The target is the UPF0235 protein COU00_02505 from Candidatus Falkowbacteria.

Target sequence: MLQKFKQQFRQKGEIYLRVKARPNAAATEIKDIMDDETVKIDVAAKPEKGKANAELIKFLAREFAVDKNNIRIIGGAGERVKLIKIKNSNYAKLFQTNVKCQITDVKSISNAKCLN

Starting minibinder: NPPGSLTQSERIMRMFGYVLRRFRRRAAAGRREEVAQLAEELRDLLEVLAEVDPERAELAARRLRRLEAEVAAQ

In silico complex, binder last:
Amino acid sequence: MLQKFKQQFRQKGEIYLRVKARPNAAATEIKDIMDDETVKIDVAAKPEKGKANAELIKFLAREFAVDKNNIRIIGGAGERVKLIKIKNSNYAKLFQTNVKCQITDVKSISNAKCLN
Amino acid sequence: NPPGSLTQSERIMRMFGYVLRRFRRRAAAGRREEVAQLAEELRDLLEVLAEVDPERAELAARRLRRLEAEVAAQ
């Protein structure tokens, strides 16, 4: 069901997914992709913000074959409808080894950091 | 973009619209802390949008500023 998203992910090294999560499900699984490309996902975890979000991230990490730290909920973290960014860590490693090692820790430097 | 797929900009904009509707509802209900949290989320979405579609981000930023002004006038 995610083939066109995975294809774009492989081509661009990242993807944004709009996900509608349904907690308290018996199993974590993709139920449908709506016409507006919202991915409906049952989540086998209680609706508590941290538990359902963690299970969702774990599921997507398996689906896209990336580490969980490459997946971020960038909108709707406390909601059923979420925007999730998934980065392809292997894509970055192939071309820009050690780019993150040059990132400074100074918070006052806005967007001057090395970007991934 | 692949045929039949939304652009990344469109996906981000749809989320912005969703959060903006929640902002309006919480503002109408007098939920000040939730309004502040939603405003911060909207600004975060604008930053992400600006990376992929700066013109859309500017239009969306103007829309947010107008709505914030309306809420402040209530």
């Amino acid at each position: 069901m995610l083939q066109k998203f995975k294809q774009q992910f492989r081509q661009k090294g990242e993807i944004y997914l709009r996900v509608k999560a349904r907690p308290n499900a018996a199993a974590t699984e993709i139920k449908d992709i709506m016409d507006d490309e919202t991915v409906k996902i049952d989540v086998a975890a209680k609706p508590e913000k941290g538990k359902a979000n963690a299970e969702l991230i774990k599921f997507l990490a398996r689906e896209f074959a990336v580490d969980k730290n490459n997946i971020r909920i960038i909108g709707g973290a406390g909601e059923r409808v979420k925007l999730i960014k998934i980065k392809n860590s292997n894509y970055a490693k192939l071309f820009q080894t050690n780019v993150k090692c040059q990132i400074t820790d100074v918070k006052s430097i806005s967007n001057a950091k090395c970007l991934n | 973009n692949p045929p039949g797929s939304l652009t990344q900009s469109e996906r981000i904009m749809r989320m912005f619209g969703y959060v903006l509707r929640r902002f309006r509802r919480r503002a109408a209900a007098g939920r000040r802390e939730e309004v502040a949290q939603l405003a911060e989320e909207l600004r975060d979405l604008l930053e992400v949008l600006a990376e992929v579609d700066p013109e859309r981000a500017e239009l969306a930023a103007r829309r947010l500023r107008r709505l914030e002004a309306e809420v402040a006038a209530q």

All structures and binding outcomes here are computed, and none has been measured.

Round 1. What does E41D, in the binder's second helix, do?

Result: The design is predicted to bind more tightly, and D41 is kept. Like E41, it hydrogen bonds to the backbone of target G76, but it also rests against G75. Binder R21 no longer lies near the like-charged target R18. The shorter side chain may let the helix settle closer.

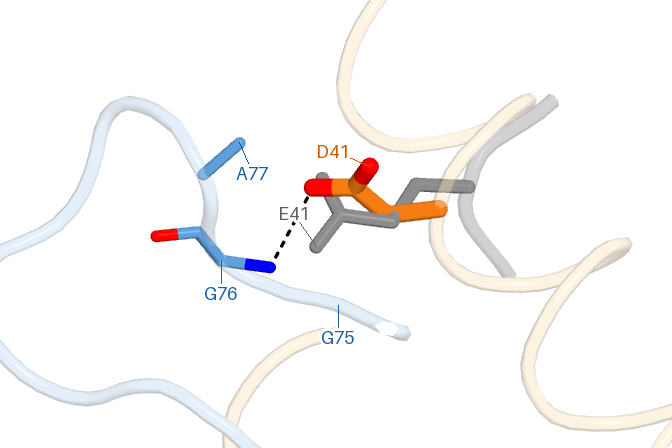
E41D near target G75, G76 and A77, with the old side chain gray, the new one orange and target residues blue. Each close-up shows one of several predicted models, with close polar atoms joined by dashes; the discussion ignores those that don't recur across predictions.

Round 2. How does M15Q, in the first helix, compare with the best design so far?

Result: Predicted binding is much weaker. M15 lies against target V81, K82 and L83, while the variant cannot be placed reliably. In this setting, a polar amide apparently fails to replace that hydrophobic contact.

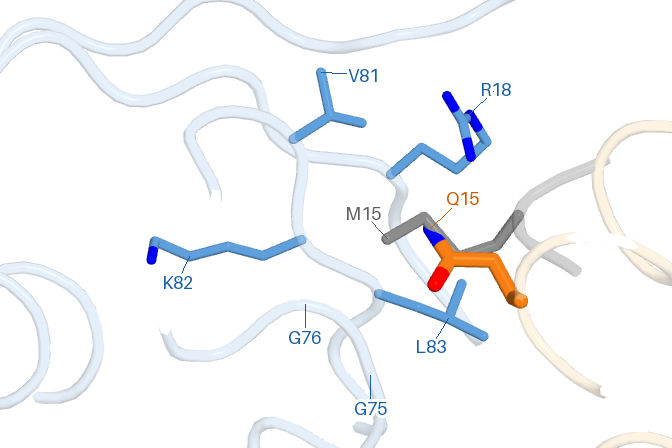
M15Q beside target R18, V81, K82 and L83.

Round 3. What follows from D41F?

Result: This variant is predicted to bind far more weakly, and its position is uncertain. Phenylalanine cannot make the side-chain hydrogen bond to target G76 and may be too bulky beside G75.

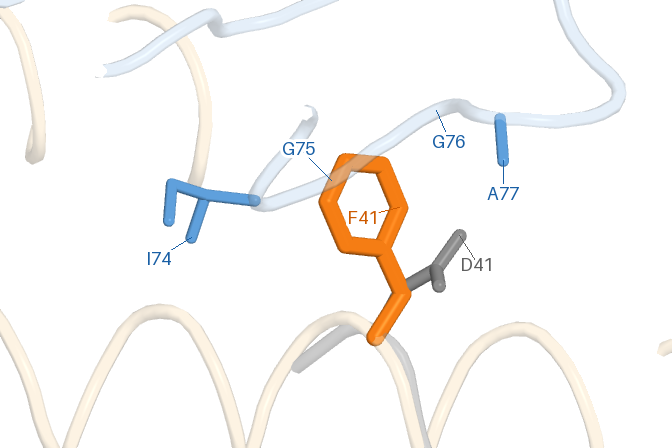
D41F overlaid on the earlier pose, near target G75 and G76.

Round 4. What about G4S in the binder's opening loop, together with M15R and D41K?

Result: Expected binding drops sharply, with no dependable arrangement. The backbone of G4 hydrogen bonds to target Q8 and E37. The other two swaps put long, positive side chains at close contacts near target R18, which may repel them, but no single swap can be blamed.

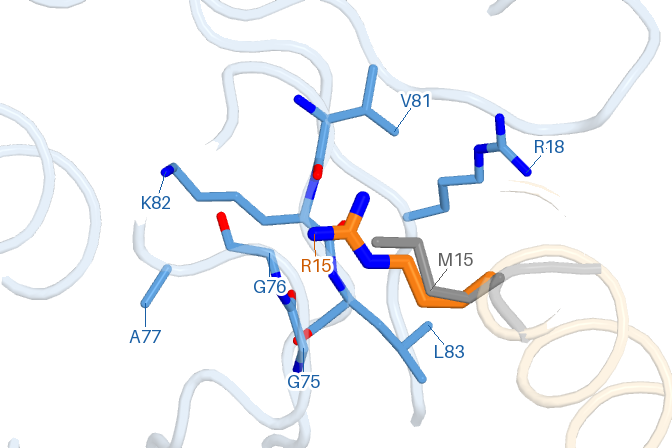
M15R overlaid on the earlier pose, near target R18, V81 and L83.

Round 5. How does M15Q fare alongside G17E, also in the first helix?

Result: The pair is predicted to bind much more weakly, and again fails to dock convincingly. G17 has no lasting target contact. Glutamate generally favors a helix more than glycine does, but that does not rescue Q15 here.

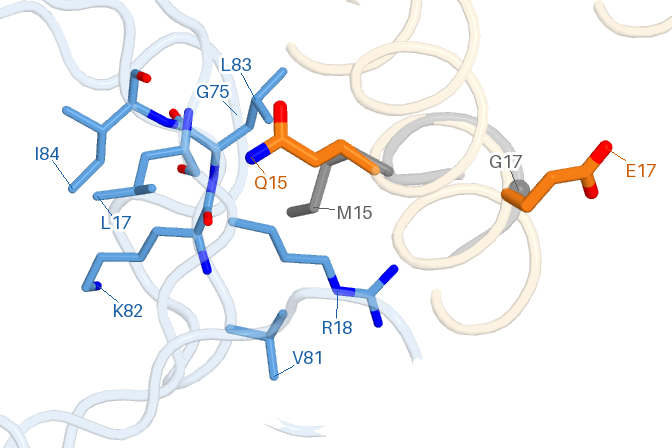
M15Q and G17E overlaid on the earlier pose, near target R18, V81 and L83.

Round 6. What is the effect of R22E, further along that helix?

Result: Far weaker binding is predicted, with no clear placement. R22 rests on target E79 and forms a salt bridge with it, so reversing the charge probably turns attraction into repulsion.

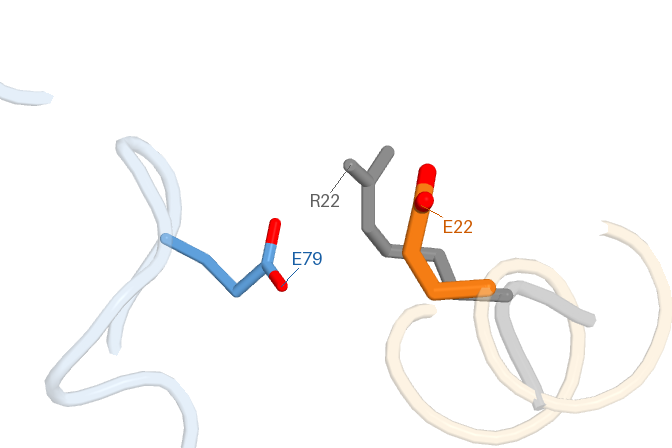
R22E overlaid on the earlier pose, facing target E79.

Round 7. What happens with R14H in the first helix and D44F in the second?

Result: Modelled binding weakens greatly, and the complex is poorly defined. R14 hydrogen bonds through its backbone to target R18, which histidine could also do, and D44 only grazes target I74. These contacts do not explain the loss.

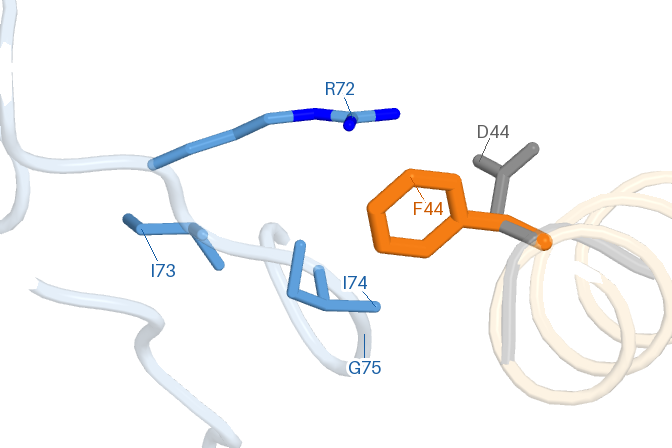
D44F overlaid on the earlier pose, near target R72, I74 and G75.

Round 8. How do R11E and I12V in the first helix combine with L38Q in the second?

Result: The design is predicted to bind more weakly, with an unresolved fit. R11 lies against target F5 and Y16, hydrogen bonds to Q8 and forms a salt bridge with E37. Binder I12 covers target Y16 and L83, while L38 only brushes E79. A negative charge facing E37 is a plausible cause, though the smaller valine may contribute.

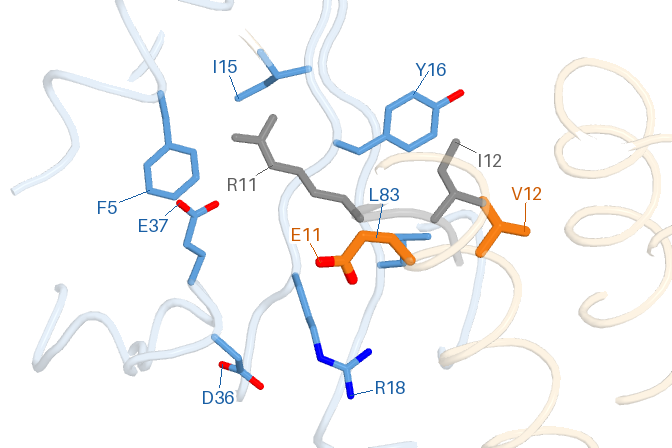
R11E and I12V near target F5, Y16, E37 and L83.

Round 9. What comes of D41E with V48I, both in the second helix?

Result: Predicted binding falls steeply, and no trustworthy pose emerges. Restoring E41 makes this the starting design plus V48I, and the start does dock. That suggests isoleucine fits poorly where V48 meets target Y16 and I74.

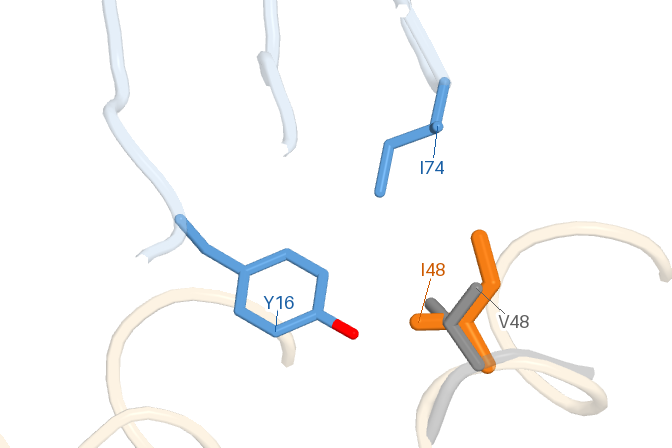
V48I beside target Y16 and I74.

Round 10. What if Q8N, early in the first helix, joins M15Q and G17E?

Result: The design is predicted to bind far more tightly, and all three swaps carry forward. N8 keeps the contact and backbone hydrogen bond with target Y16, while those with I15 and E14 drop out in this model. Binder Q15 touches target R18 and L83 and hydrogen bonds to R18 and the backbones of G75 and V81. E17 makes no steady contact. Binder R14, Y18 and L45 gain contacts with target R18, E79 and G75, respectively.

Only Q8N separates this design from round 5, so it is decisive in this combination, although it is never tested alone. Perhaps its shorter side chain lets the helix sit where Q15 can satisfy its polar groups.

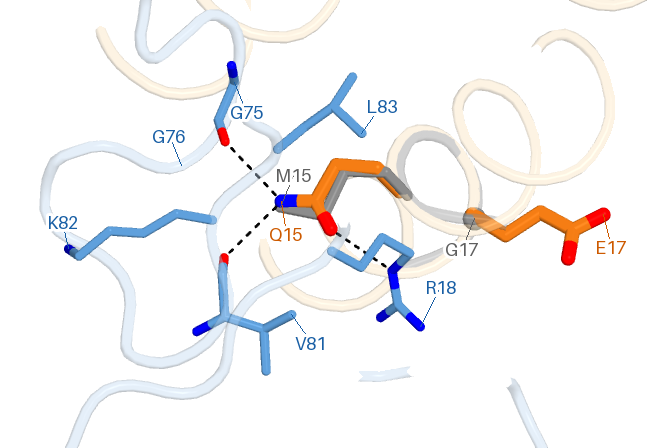
M15Q and G17E near target R18, G75, V81 and L83.

Round 11. What do Q15S and the second-helix swap E51V do?

Result: They are predicted to weaken binding greatly, leaving the pose in doubt. Serine is probably too short to bridge target R18, G75 and V81 as Q15 does. E51 only skims target K85, but its share of the loss is unknown.

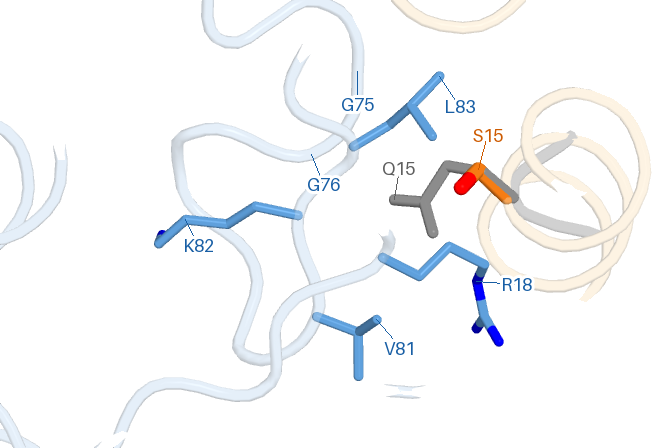
Q15S overlaid on the earlier pose, near target R18, G75 and V81.

Round 12. How about Q15L with Y18E, a helical turn away?

Result: Much weaker binding is expected, with no settled orientation. Leucine cannot make the side-chain hydrogen bonds of Q15. Y18E removes a ring lying on target E79 and V81 and puts a negative charge near E79. Either could be costly.

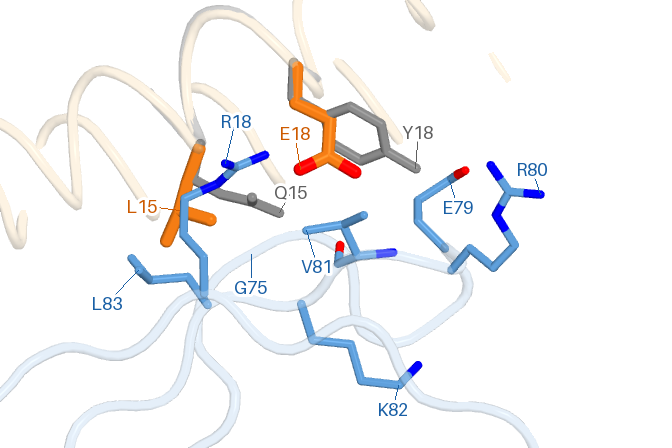
Q15L and Y18E overlaid on the earlier pose, near target R18, E79 and V81.

Round 13. What is the outcome of L6Q in the opening loop, plus N8T and Y18W?

Result: The variant is predicted to bind far more weakly, though it still docks. Q6 holds on to target E37 and trades a hydrogen bond with Q8 for one with the backbone of D36. W18 touches the same residues as Y18. Binder R14 and R26 gain contacts with target D36 and E79. However, T8 loses the hydrogen bond to the backbone of target Y16, and binder R11 slips off Y16. These losses may outweigh the gains, but no swap is isolated.

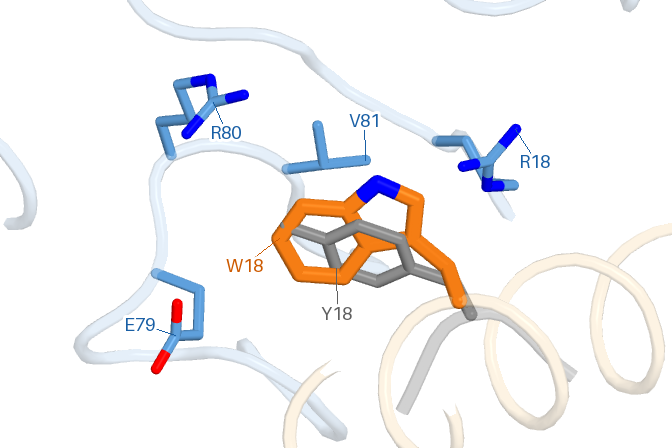
Y18W beside target R18, E79 and V81.

Round 14. What does N1D, at the binder's N-terminus, do?

Result: Predicted binding is about the same, and the swap is not kept. D1 touches target Q8, whereas N1 has no steady partner. A contact from a probably flexible chain end seems to add little.

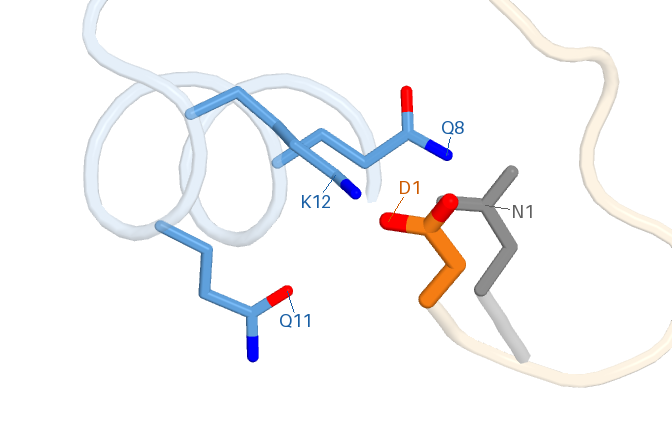
N1D near target Q8, Q11 and K12.

Round 15. What follows when the loop swap S5E accompanies R22H?

Result: Computed binding is much weaker, and the docking is unreliable. S5 only brushes target K4, Q8 and E37. Histidine is shorter than arginine and mostly neutral, so it probably loses the salt bridge to target E79. That agrees with round 6, though E5 could also be repelled by target E37.

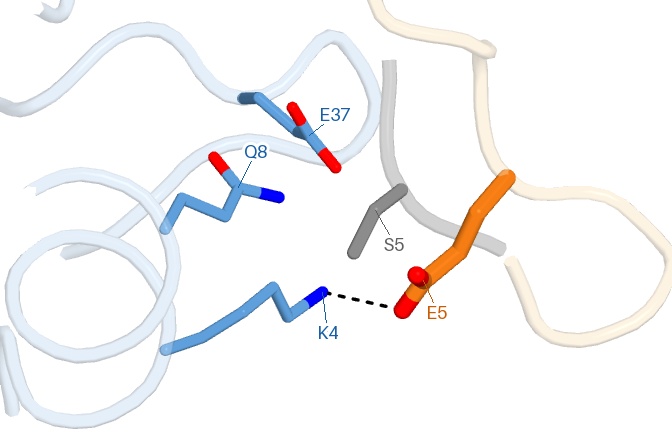
S5E near target K4, Q8 and E37.

Round 16. How does N8I fare alone?

Result: It is predicted to bind more weakly. I8 still touches target Y16 but loses the hydrogen bond to its backbone. Binder R11 picks up a bond to that backbone while leaving target F5, and binder R26 pairs with target E79. As with T8, touching Y16 seems a poor substitute for bonding to it from this position.

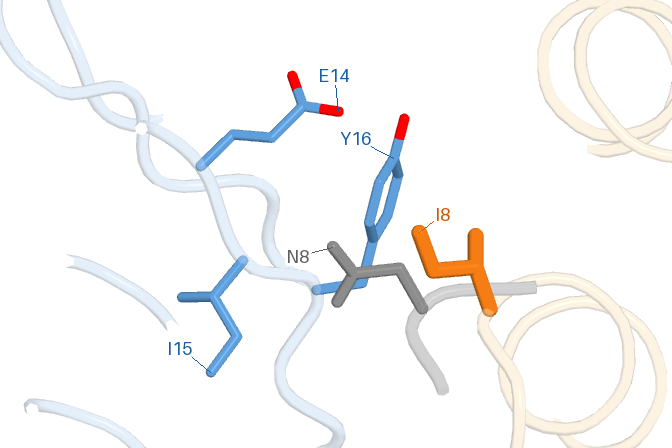
N8I beside target E14, I15 and Y16.

Round 17. What about L20R and R26Y, both in the first helix?

Result: Tighter binding is predicted, and both swaps are kept. Neither L20 nor R20 has a steady target contact. Y26 hydrogen bonds to target E79, which R26 does not steadily reach in the preceding best design. Binder Y18 also gains a hydrogen bond to the backbone of target V81. The contacts point to Y26, but R20 may help indirectly.

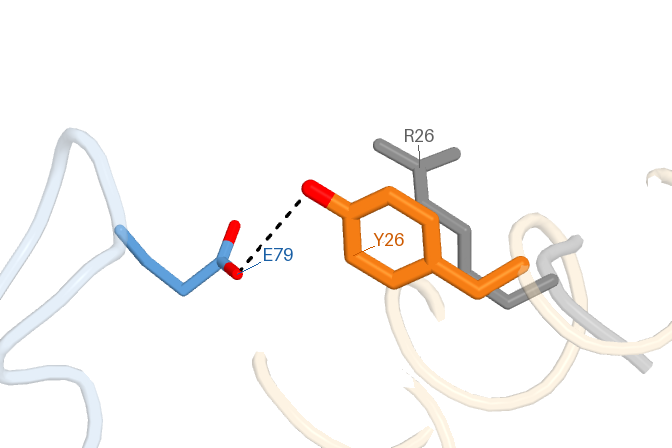
R26Y facing target E79.

Round 18. What happens with R14Y and Q15S, plus L45R in the second helix?

Result: The design is predicted to bind far more weakly and has no credible placement. R14 rests on target R18, and serine again shortens the hydrogen-bonding side chain at binder position 15. L45R puts a charge where leucine meets target I74, G75 and L83, a largely nonpolar patch. Any of these could contribute.

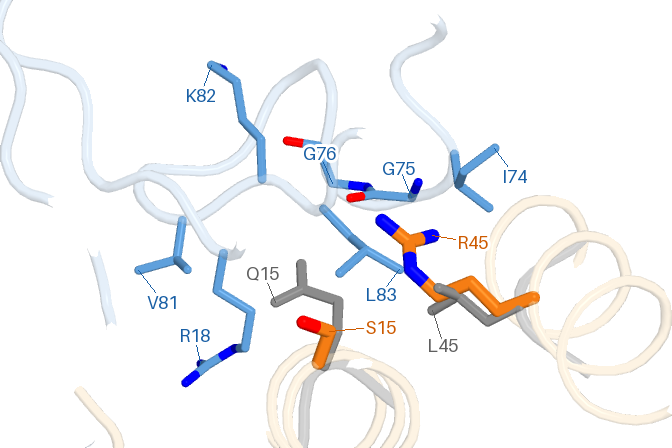
Q15S and L45R overlaid on the earlier pose, near target R18, I74, G75 and L83.

Round 19. How do S5R, N8Y and Q15D perform together?

Result: Predicted binding declines sharply, and the geometry is uncertain. S5 is peripheral, but N8 now hydrogen bonds to the backbones of target E14 and Y16, where tyrosine may be too large. Aspartate at binder position 15 might attract target R18, yet it cannot donate hydrogen bonds to backbone carbonyls as glutamine can. The effects cannot be separated.

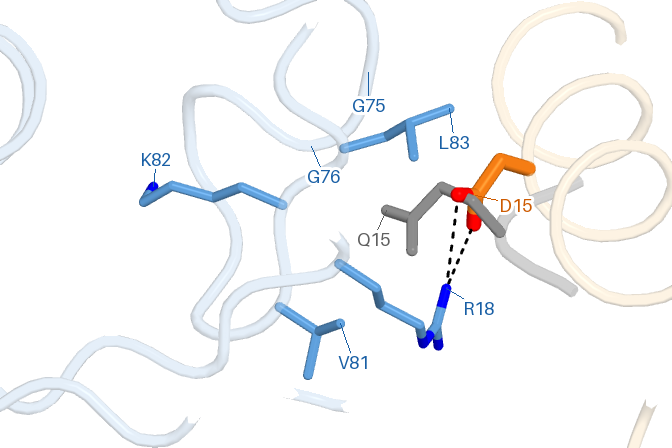
Q15D near target R18, G75 and V81.

The best design overall comes from round 17 and carries Q8N, M15Q, G17E, L20R, R26Y and E41D. It is predicted to bind far more tightly than the start, with a confidently modelled interface.

Final sequence: NPPGSLTNSERIMRQFEYVRRRFRRYAAAGRREEVAQLAEDLRDLLEVLAEVDPERAELAARRLRRLEAEVAAQ

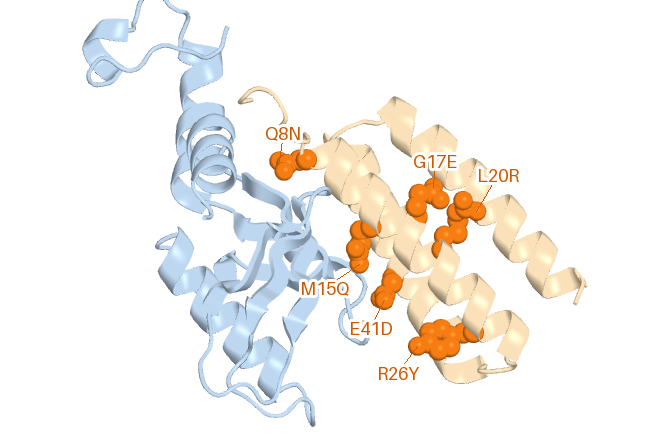
The final complex, with the target pale blue, the binder pale orange and side chains that differ from the start as orange spheres.

The predictions favor a binder that hydrogen bonds to this target's exposed backbone with side chains of the right length. Binder N8 reaches target E14 and Y16, D41 reaches G76, and Q15 links G75 and V81 with the side chain of R18. Q15 is favored only in designs that also have N8.

Around these bonds, the models favor binder I12, L45 and V48 over the hydrophobic patch of target Y16, I74 and L83, with binder Y18 on target V81. The target's acidic residues suit positive or hydrogen-bonding partners: binder R11 for E37, and R22 and Y26 for E79.

The predictions disfavor reversing the charge of binder R22, putting isoleucine at position 8 or phenylalanine at 41, and probably enlarging V48. Less certainly, because these swaps come in groups, they also disfavor an acid at 11 or 18, a charge at 45, and shortening Q15 or replacing it with leucine.